Scientist: A tryptophan sits just before the paired cysteines of this target, a thioredoxin family protein from Bacteroidota. Here are the target and a starting nanobody, each numbered sequentially rather than by an antibody scheme.

Target: MGDKTEPLLLLDFQATWCEPCKWSEPVMEQVLRHFGDRIVLEKIDIDKFPERAREFHVLSVPTFVLLRDGKEIWRYRGFDSAPAMIRMMEPLLSV

Nanobody: DVQLVESGGGLVQPGGSLRLSCAASGDVLSIKRMGWYRQAPGKQRELVATINNSGTTNYADSVKGRFTISRDNAKNTVYLQMNSLRPEDTAVYYCNAVKRESIYLRPLYWGQGTLVTVSS

Here is the predicted structure of the unmutated complex.
Amino acid sequence: MGDKTEPLLLLDFQATWCEPCKWSEPVMEQVLRHFGDRIVLEKIDIDKFPERAREFHVLSVPTFVLLRDGKEIWRYRGFDSAPAMIRMMEPLLSV
Amino acid sequence: DVQLVESGGGLVQPGGSLRLSCAASGDVLSIKRMGWYRQAPGKQRELVATINNSGTTNYADSVKGRFTISRDNAKNTVYLQMNSLRPEDTAVYYCNAVKRESIYLRPLYWGQGTLVTVSS
């Protein structure tokens, strides 16, 4: 835990009408607890910020995009169980 | 996949009316909502209106009372009736569809756009 000088930014592209986005919330809560200060989540409503969604070529919701120093290093369309999400992300955060 | 084709754009004078159509084809039975977005030159794309499977509609504040979205389920087509048009309504209008795929995600599909120009 400890030092927050280099957390990775996890973008969560979502919409108010998106039921899977709502259902992913408890899963992503577990993911955030697991990684602690290593990631920071930013939720982006694709209807309020459509140019950000366009910039990242978002083709479905939810879509998660992991950034390191502003550069995309991973993405996932939809969500999965917390263990599955953690398993996919662990190698990217354990450098 | 879902394909969307917009039509009905054109040149119209302020105060005039125009009706846009968006015909959906392909996997249309999976569509759960459709809508219209627009992008004016040099501006960000913005949501205009949406309609879901139950017929519930939603509108941007800037178009409420002037624009009406509707749907013809037999033709898999949504319409945008645009009344009392203003120069600031000038934009490329894009049709959007949201597909039910699973409990994990909602895929988005976009048309190529149709130009609406409102000027004297």

How do they meet?

Colleague: The structures and outcomes here are all computed, and none has been measured. That tryptophan, target W17, lies in a loop against binder R33, V98 and L108. The binder's CDR3 also runs along target L59 to V61, while its framework meets target D47, P50 and E51.

Scientist: What does K32E+I103R+L105I+L108R do?

Colleague: It ranks far lower than the start, with no reliable pose. In CDR1, K32 loses the charge that pairs with target E19. In CDR3, a charge replaces the leucine lying against target W17, L59 and S60. Either could hurt, but four mutations share the blame.

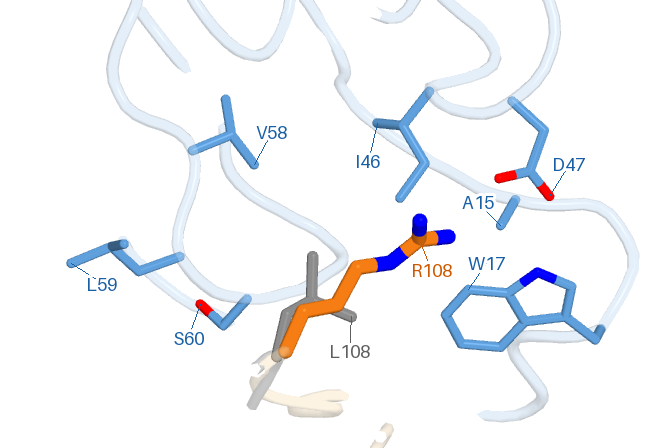
L108R overlaid on the earlier pose near target W17, L59 and S60, with the old side chain gray, the new one orange and target residues blue. Only one of the repeated predictions is pictured each time, with dashes for its possible hydrogen bonds; a bond that most other predictions lack is treated as absent in the text.

Scientist: And R33E alone, in CDR1?

Colleague: That is computed to be strongly unfavorable, and the pose becomes uncertain. Arginine can lay its long, flat, positive side chain against target W17. Glutamate is shorter and negative, probably a poor match for that ring.

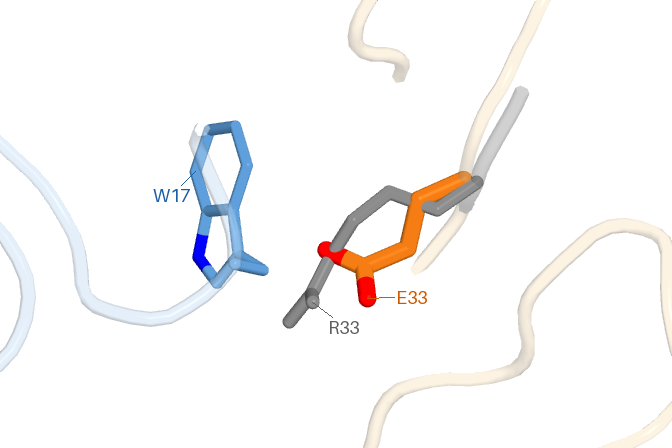
R33E overlaid on the earlier pose beside target W17.

Scientist: What about K32Q+V98A+L105N+R106E?

Colleague: It is predicted to bind far more weakly, again without a dependable pose. Binder K32 and R106 both form salt bridges with target E19, and this design removes both positive charges while shrinking V98 beside target W17. Their separate effects are unknown.

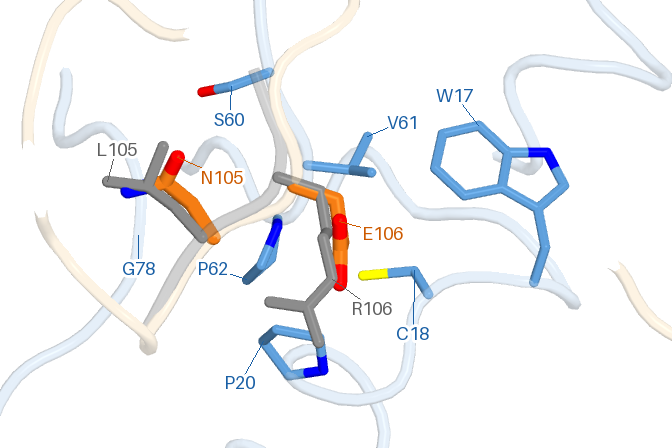
R106E and L105N near target W17, P20, S60 and V61.

Scientist: How does V98I+R100Q+I103A+L105D fare, all in CDR3?

Colleague: It ranks lower. D105 gains a salt bridge with target R77 and a hydrogen bond to S60, but A103 hardly reaches target W23, where isoleucine packs. I98 still meets W17, and Q100 has no steady partner. The new polar contacts apparently fail to offset the other changes.

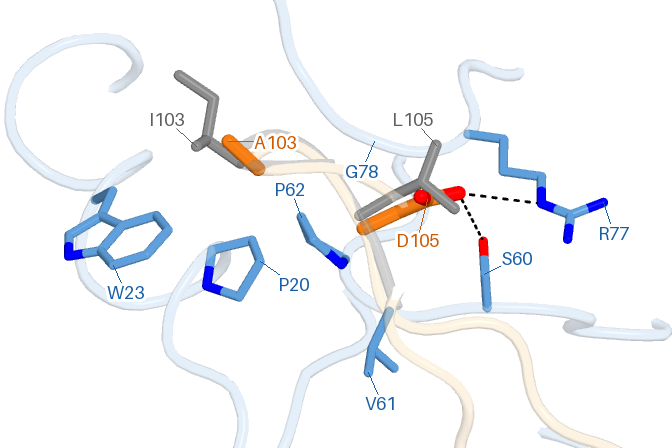
L105D and I103A with target W23, S60 and R77.

Scientist: What happens with L108I?

Colleague: It is predicted to bind much more tightly and becomes the best design so far. Isoleucine keeps leucine's contacts with target W17, L59 and S60, and the backbone hydrogen bond to L59, while adding V61. Binder L105 also settles against target S60 and R77. Branching nearer the backbone may suit this extended stretch of CDR3.

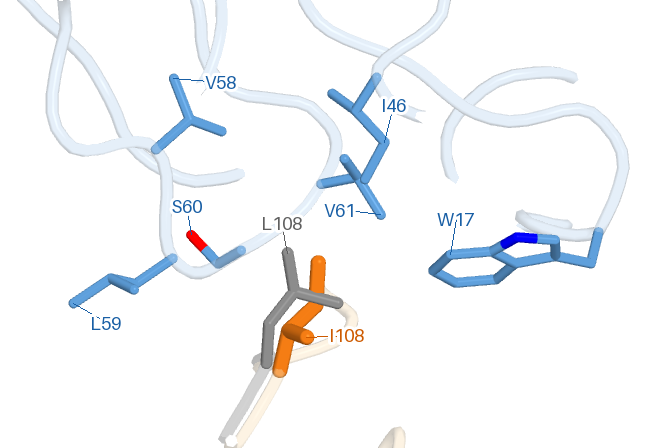
L108I among target W17, L59, S60 and V61.

Scientist: Building on that, V98I+Y104V+L105I?

Colleague: The combination is computed to be very unfavorable. Each new residue keeps its partners: target W17 for I98, F79 for V104, and S60, R77 and G78 for I105. However, binder I108 loses W17, perhaps because the larger I98 disturbs the packing there.

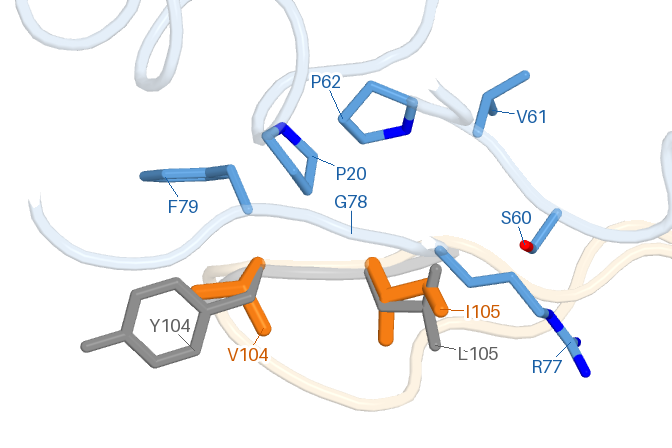
L105I and Y104V beside target S60, R77, G78 and F79.

Scientist: And T56I+I103R+Y104V+L105I?

Colleague: It ranks about level with the best design so far. Position 56, in CDR2, has no steady contact either way, and R103 lies against target W23 as isoleucine does. Y104V+L105I is tolerated here, which casts suspicion on V98I in the previous design, without isolating it.

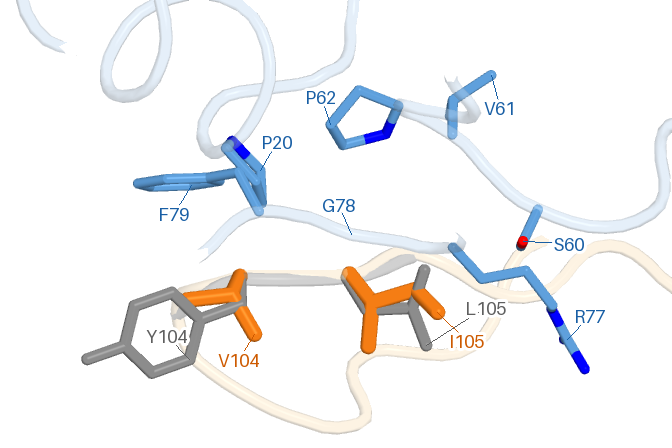
L105I and Y104V with target P20, R77, G78 and F79.

Scientist: What comes of R33V+V98W+L105D?

Colleague: Binding is predicted to be much weaker, and no trustworthy pose emerges. Two residues touching target W17 change together, one shrinking and one growing greatly, which could spoil the fit. D105 also puts a charge where leucine packs against target S60, R77 and G78.

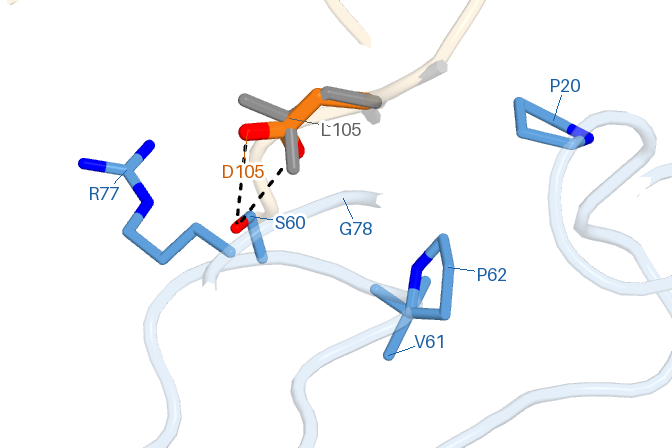
L105D near target S60, R77 and G78.

Scientist: How about K32H+I103A+L105Y?

Colleague: Its rank is essentially unchanged. H32 gives up the salt bridge with target E19, but binder R100 forms one instead. A103 only grazes target W23, while Y105 packs on R77 and G78 and hydrogen bonds to R77. Gains and losses may cancel.

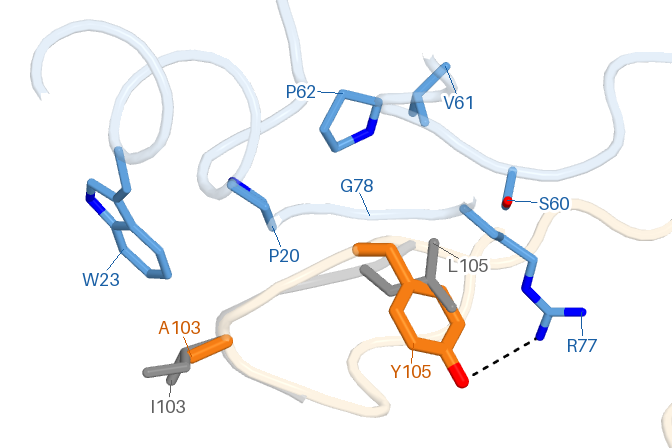
L105Y and I103A near target W23, R77 and G78.

Scientist: What does E101I do in CDR3?

Colleague: It ranks far lower, although neither side chain steadily touches the target. Elsewhere, binder K32 loses target E19, Q44 loses P50, and L105 loses S60. Direct contacts don't explain this; an effect on loop shape is one possibility.

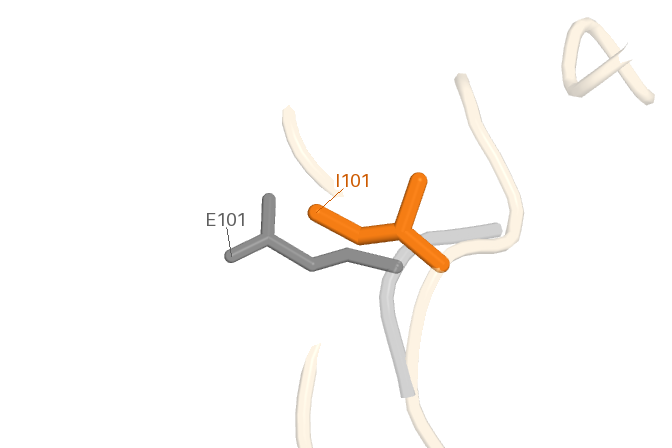
E101I, with no target residue close enough to draw.

Scientist: And Y104V by itself?

Colleague: It is computed to be roughly neutral. Valine still packs against target F79, though binder I103 loses W23. The tyrosine's ring and hydroxyl seem dispensable.

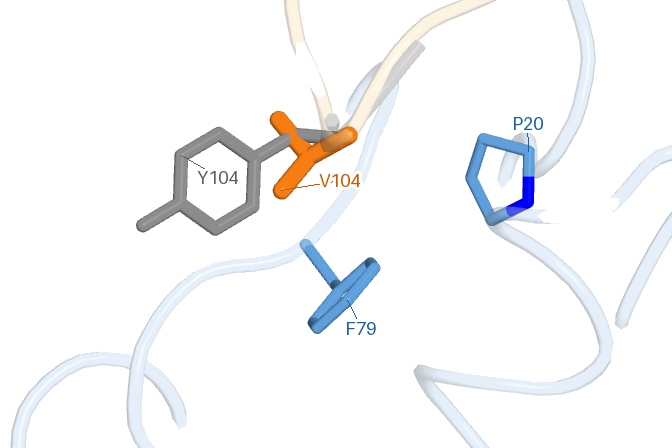
Y104V beside target P20 and F79.

Scientist: What about I103R+Y104V+L105I+R106L?

Colleague: This is predicted to bind more tightly, making it the best design so far. L106 trades arginine's salt bridge with target E19 for packing on W17, C18 and V61, keeping P20 and the backbone bond to V61. V104 adds a backbone bond to target F79, while R103 and I105 keep their partners. Those three mutations were neutral alongside T56I, so leucine's fit to this nonpolar patch is the likeliest cause.

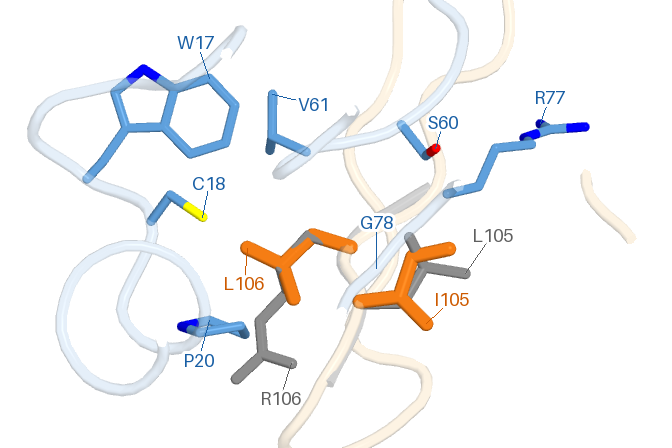
R106L and L105I with target W17, C18, P20, V61 and R77.

Scientist: From there, R103W?

Colleague: It ranks about the same, so arginine stays. Both pack against target W23, on a helix, and the extra ring system brings no evident benefit.

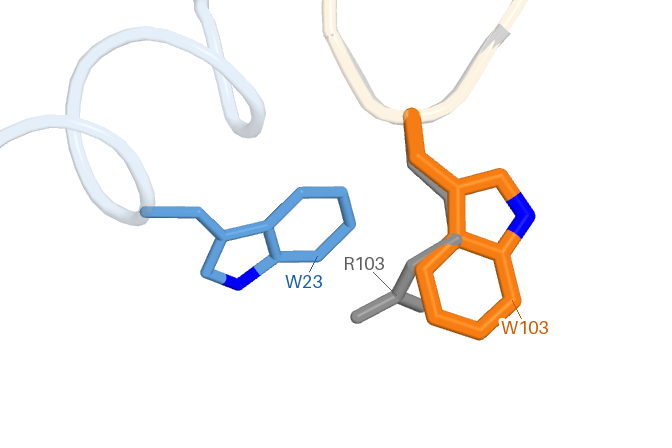
R103W beside target W23.

Scientist: How does R33F+R103S+I105V+I108Y do?

Colleague: It is computed to be strongly unfavorable. Y108 touches more of the target, including I46 and the V58 backbone. But F33, while still on W17, loses arginine's salt bridge with target D47, S103 scarcely reaches W23, and V105 loses S60. Those losses may dominate, or tyrosine may be too bulky.

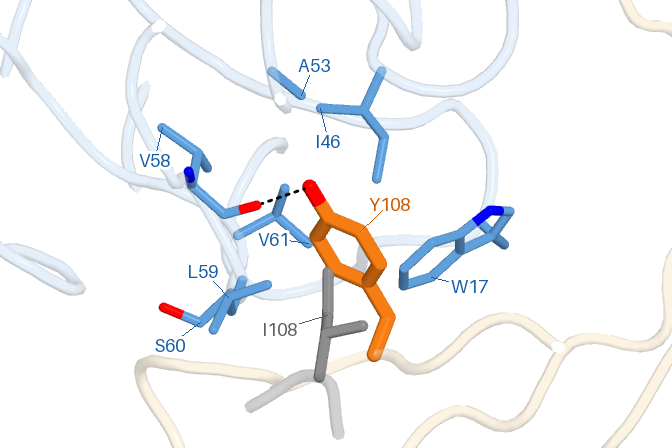
I108Y among target W17, I46, V58, L59 and V61.

Scientist: And L29S+S30N+P107Q?

Colleague: That ranks higher and is now the best design so far. Positions 29 and 30, in CDR1, make no steady contact before or after. Proline merely brushes target L59 and S60, whereas Q107 hydrogen bonds to the L59 backbone and to R77. Binder E101 also gains a salt bridge with R77. Glutamine, able to donate and accept hydrogen bonds, plausibly explains the gain, though it isn't tested alone.

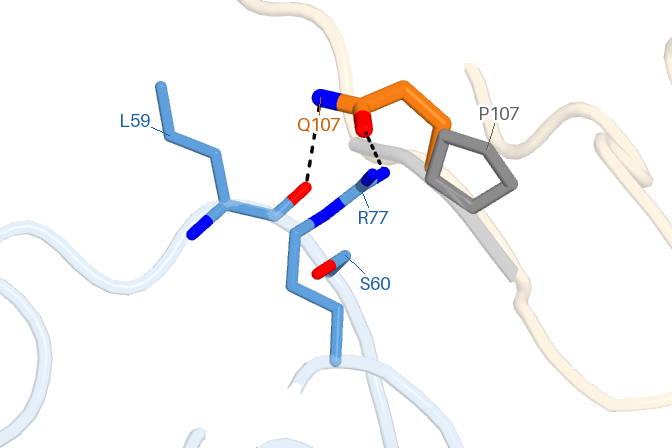
P107Q near target L59, S60 and R77.

Scientist: What follows from S102T+V104H+I108R?

Colleague: Much weaker binding is predicted. R108 keeps target W17 and gains I46 and a salt bridge with D47, but abandons isoleucine's packing on L59, S60 and V61. H104 hydrogen bonds to the target's F79 backbone but loses G78, and position 102 has no steady contact either way. I suspect the lost packing at 108 matters most.

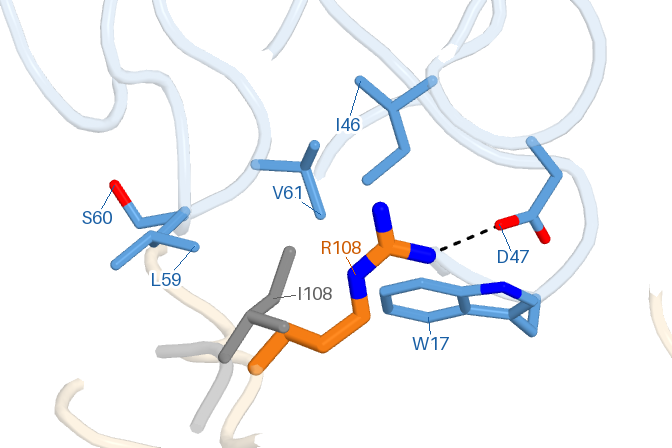
I108R with target W17, I46, D47, L59 and V61.

Scientist: What about T56I+L106K+Q107M+I108L?

Colleague: It ranks far lower, with no credible pose. It puts a charge against target W17, C18 and P20, removes the amide that bonds to L59 and R77, and reverses the favorable L108I. Any of these could contribute.

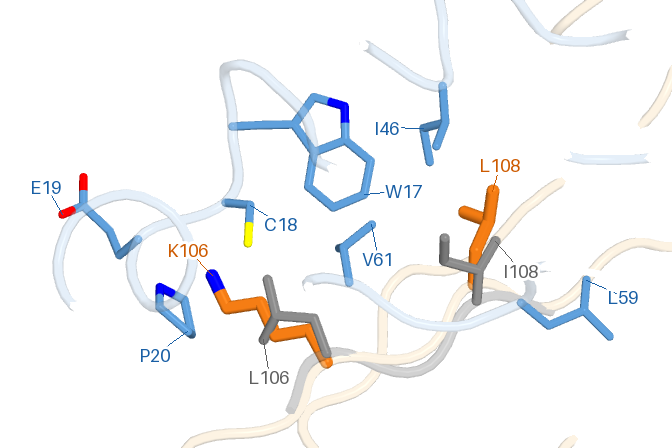
L106K and I108L overlaid on the earlier pose near target W17, P20, L59 and V61.

Scientist: And R103P+V104Y+L106K?

Colleague: This is computed to be highly unfavorable. K106 forms a salt bridge with target E19 but loses C18, echoing the starting arginine. Y104 keeps target F79 but loses G78. P103 nearly lets go of W23 and may also constrain the loop, so lysine can't be singled out.

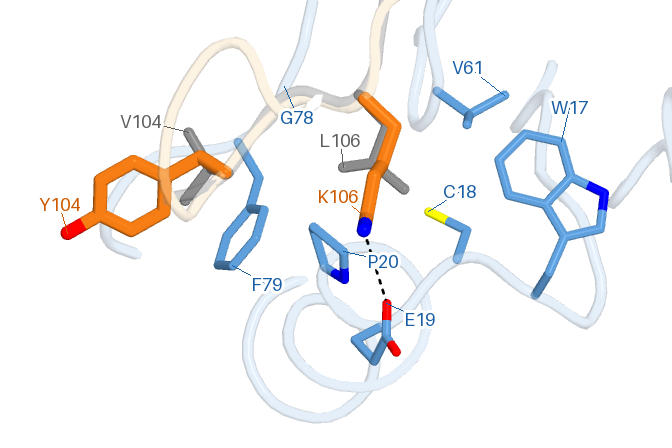
L106K and V104Y near target W17, C18, E19, P20 and F79.

Scientist: Which design is best overall?

Colleague: The one carrying L29S+S30N+I103R+Y104V+L105I+R106L+P107Q+L108I. It ranks far higher than the start, and its interface is predicted with confidence.

Final nanobody: DVQLVESGGGLVQPGGSLRLSCAASGDVSNIKRMGWYRQAPGKQRELVATINNSGTTNYADSVKGRFTISRDNAKNTVYLQMNSLRPEDTAVYYCNAVKRESRVILQIYWGQGTLVTVSS

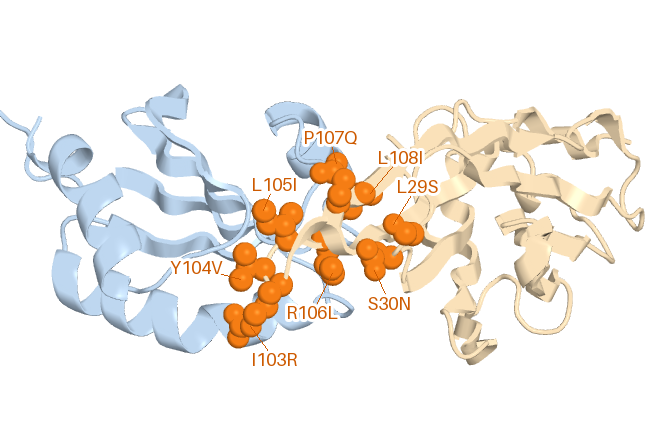
The final complex, with the target pale blue, the binder pale orange and side chains differing from the start as orange spheres.

Scientist: So what does this target want from a binder?

Colleague: The predictions favor a CDR3 that makes backbone hydrogen bonds to target L59 and V61, with aliphatic side chains packed around W17. That means isoleucine at binder 108, the clearest single gain, and probably leucine at 106 and valine at 98. They favor keeping R33 against W17 and keeping E101, with glutamine at 107 as a likely polar partner for target R77. Binder Y37, Q44 and R45 supply framework contacts with target D47, P50 and E51.

Positions 103 to 105 are more forgiving, accepting several side chains that pack on target W23, F79, R77 and G78. The predictions argue against R33E and E101I and, less directly, against enlarging V98 or trading the packing at 106 and 108 for salt bridges.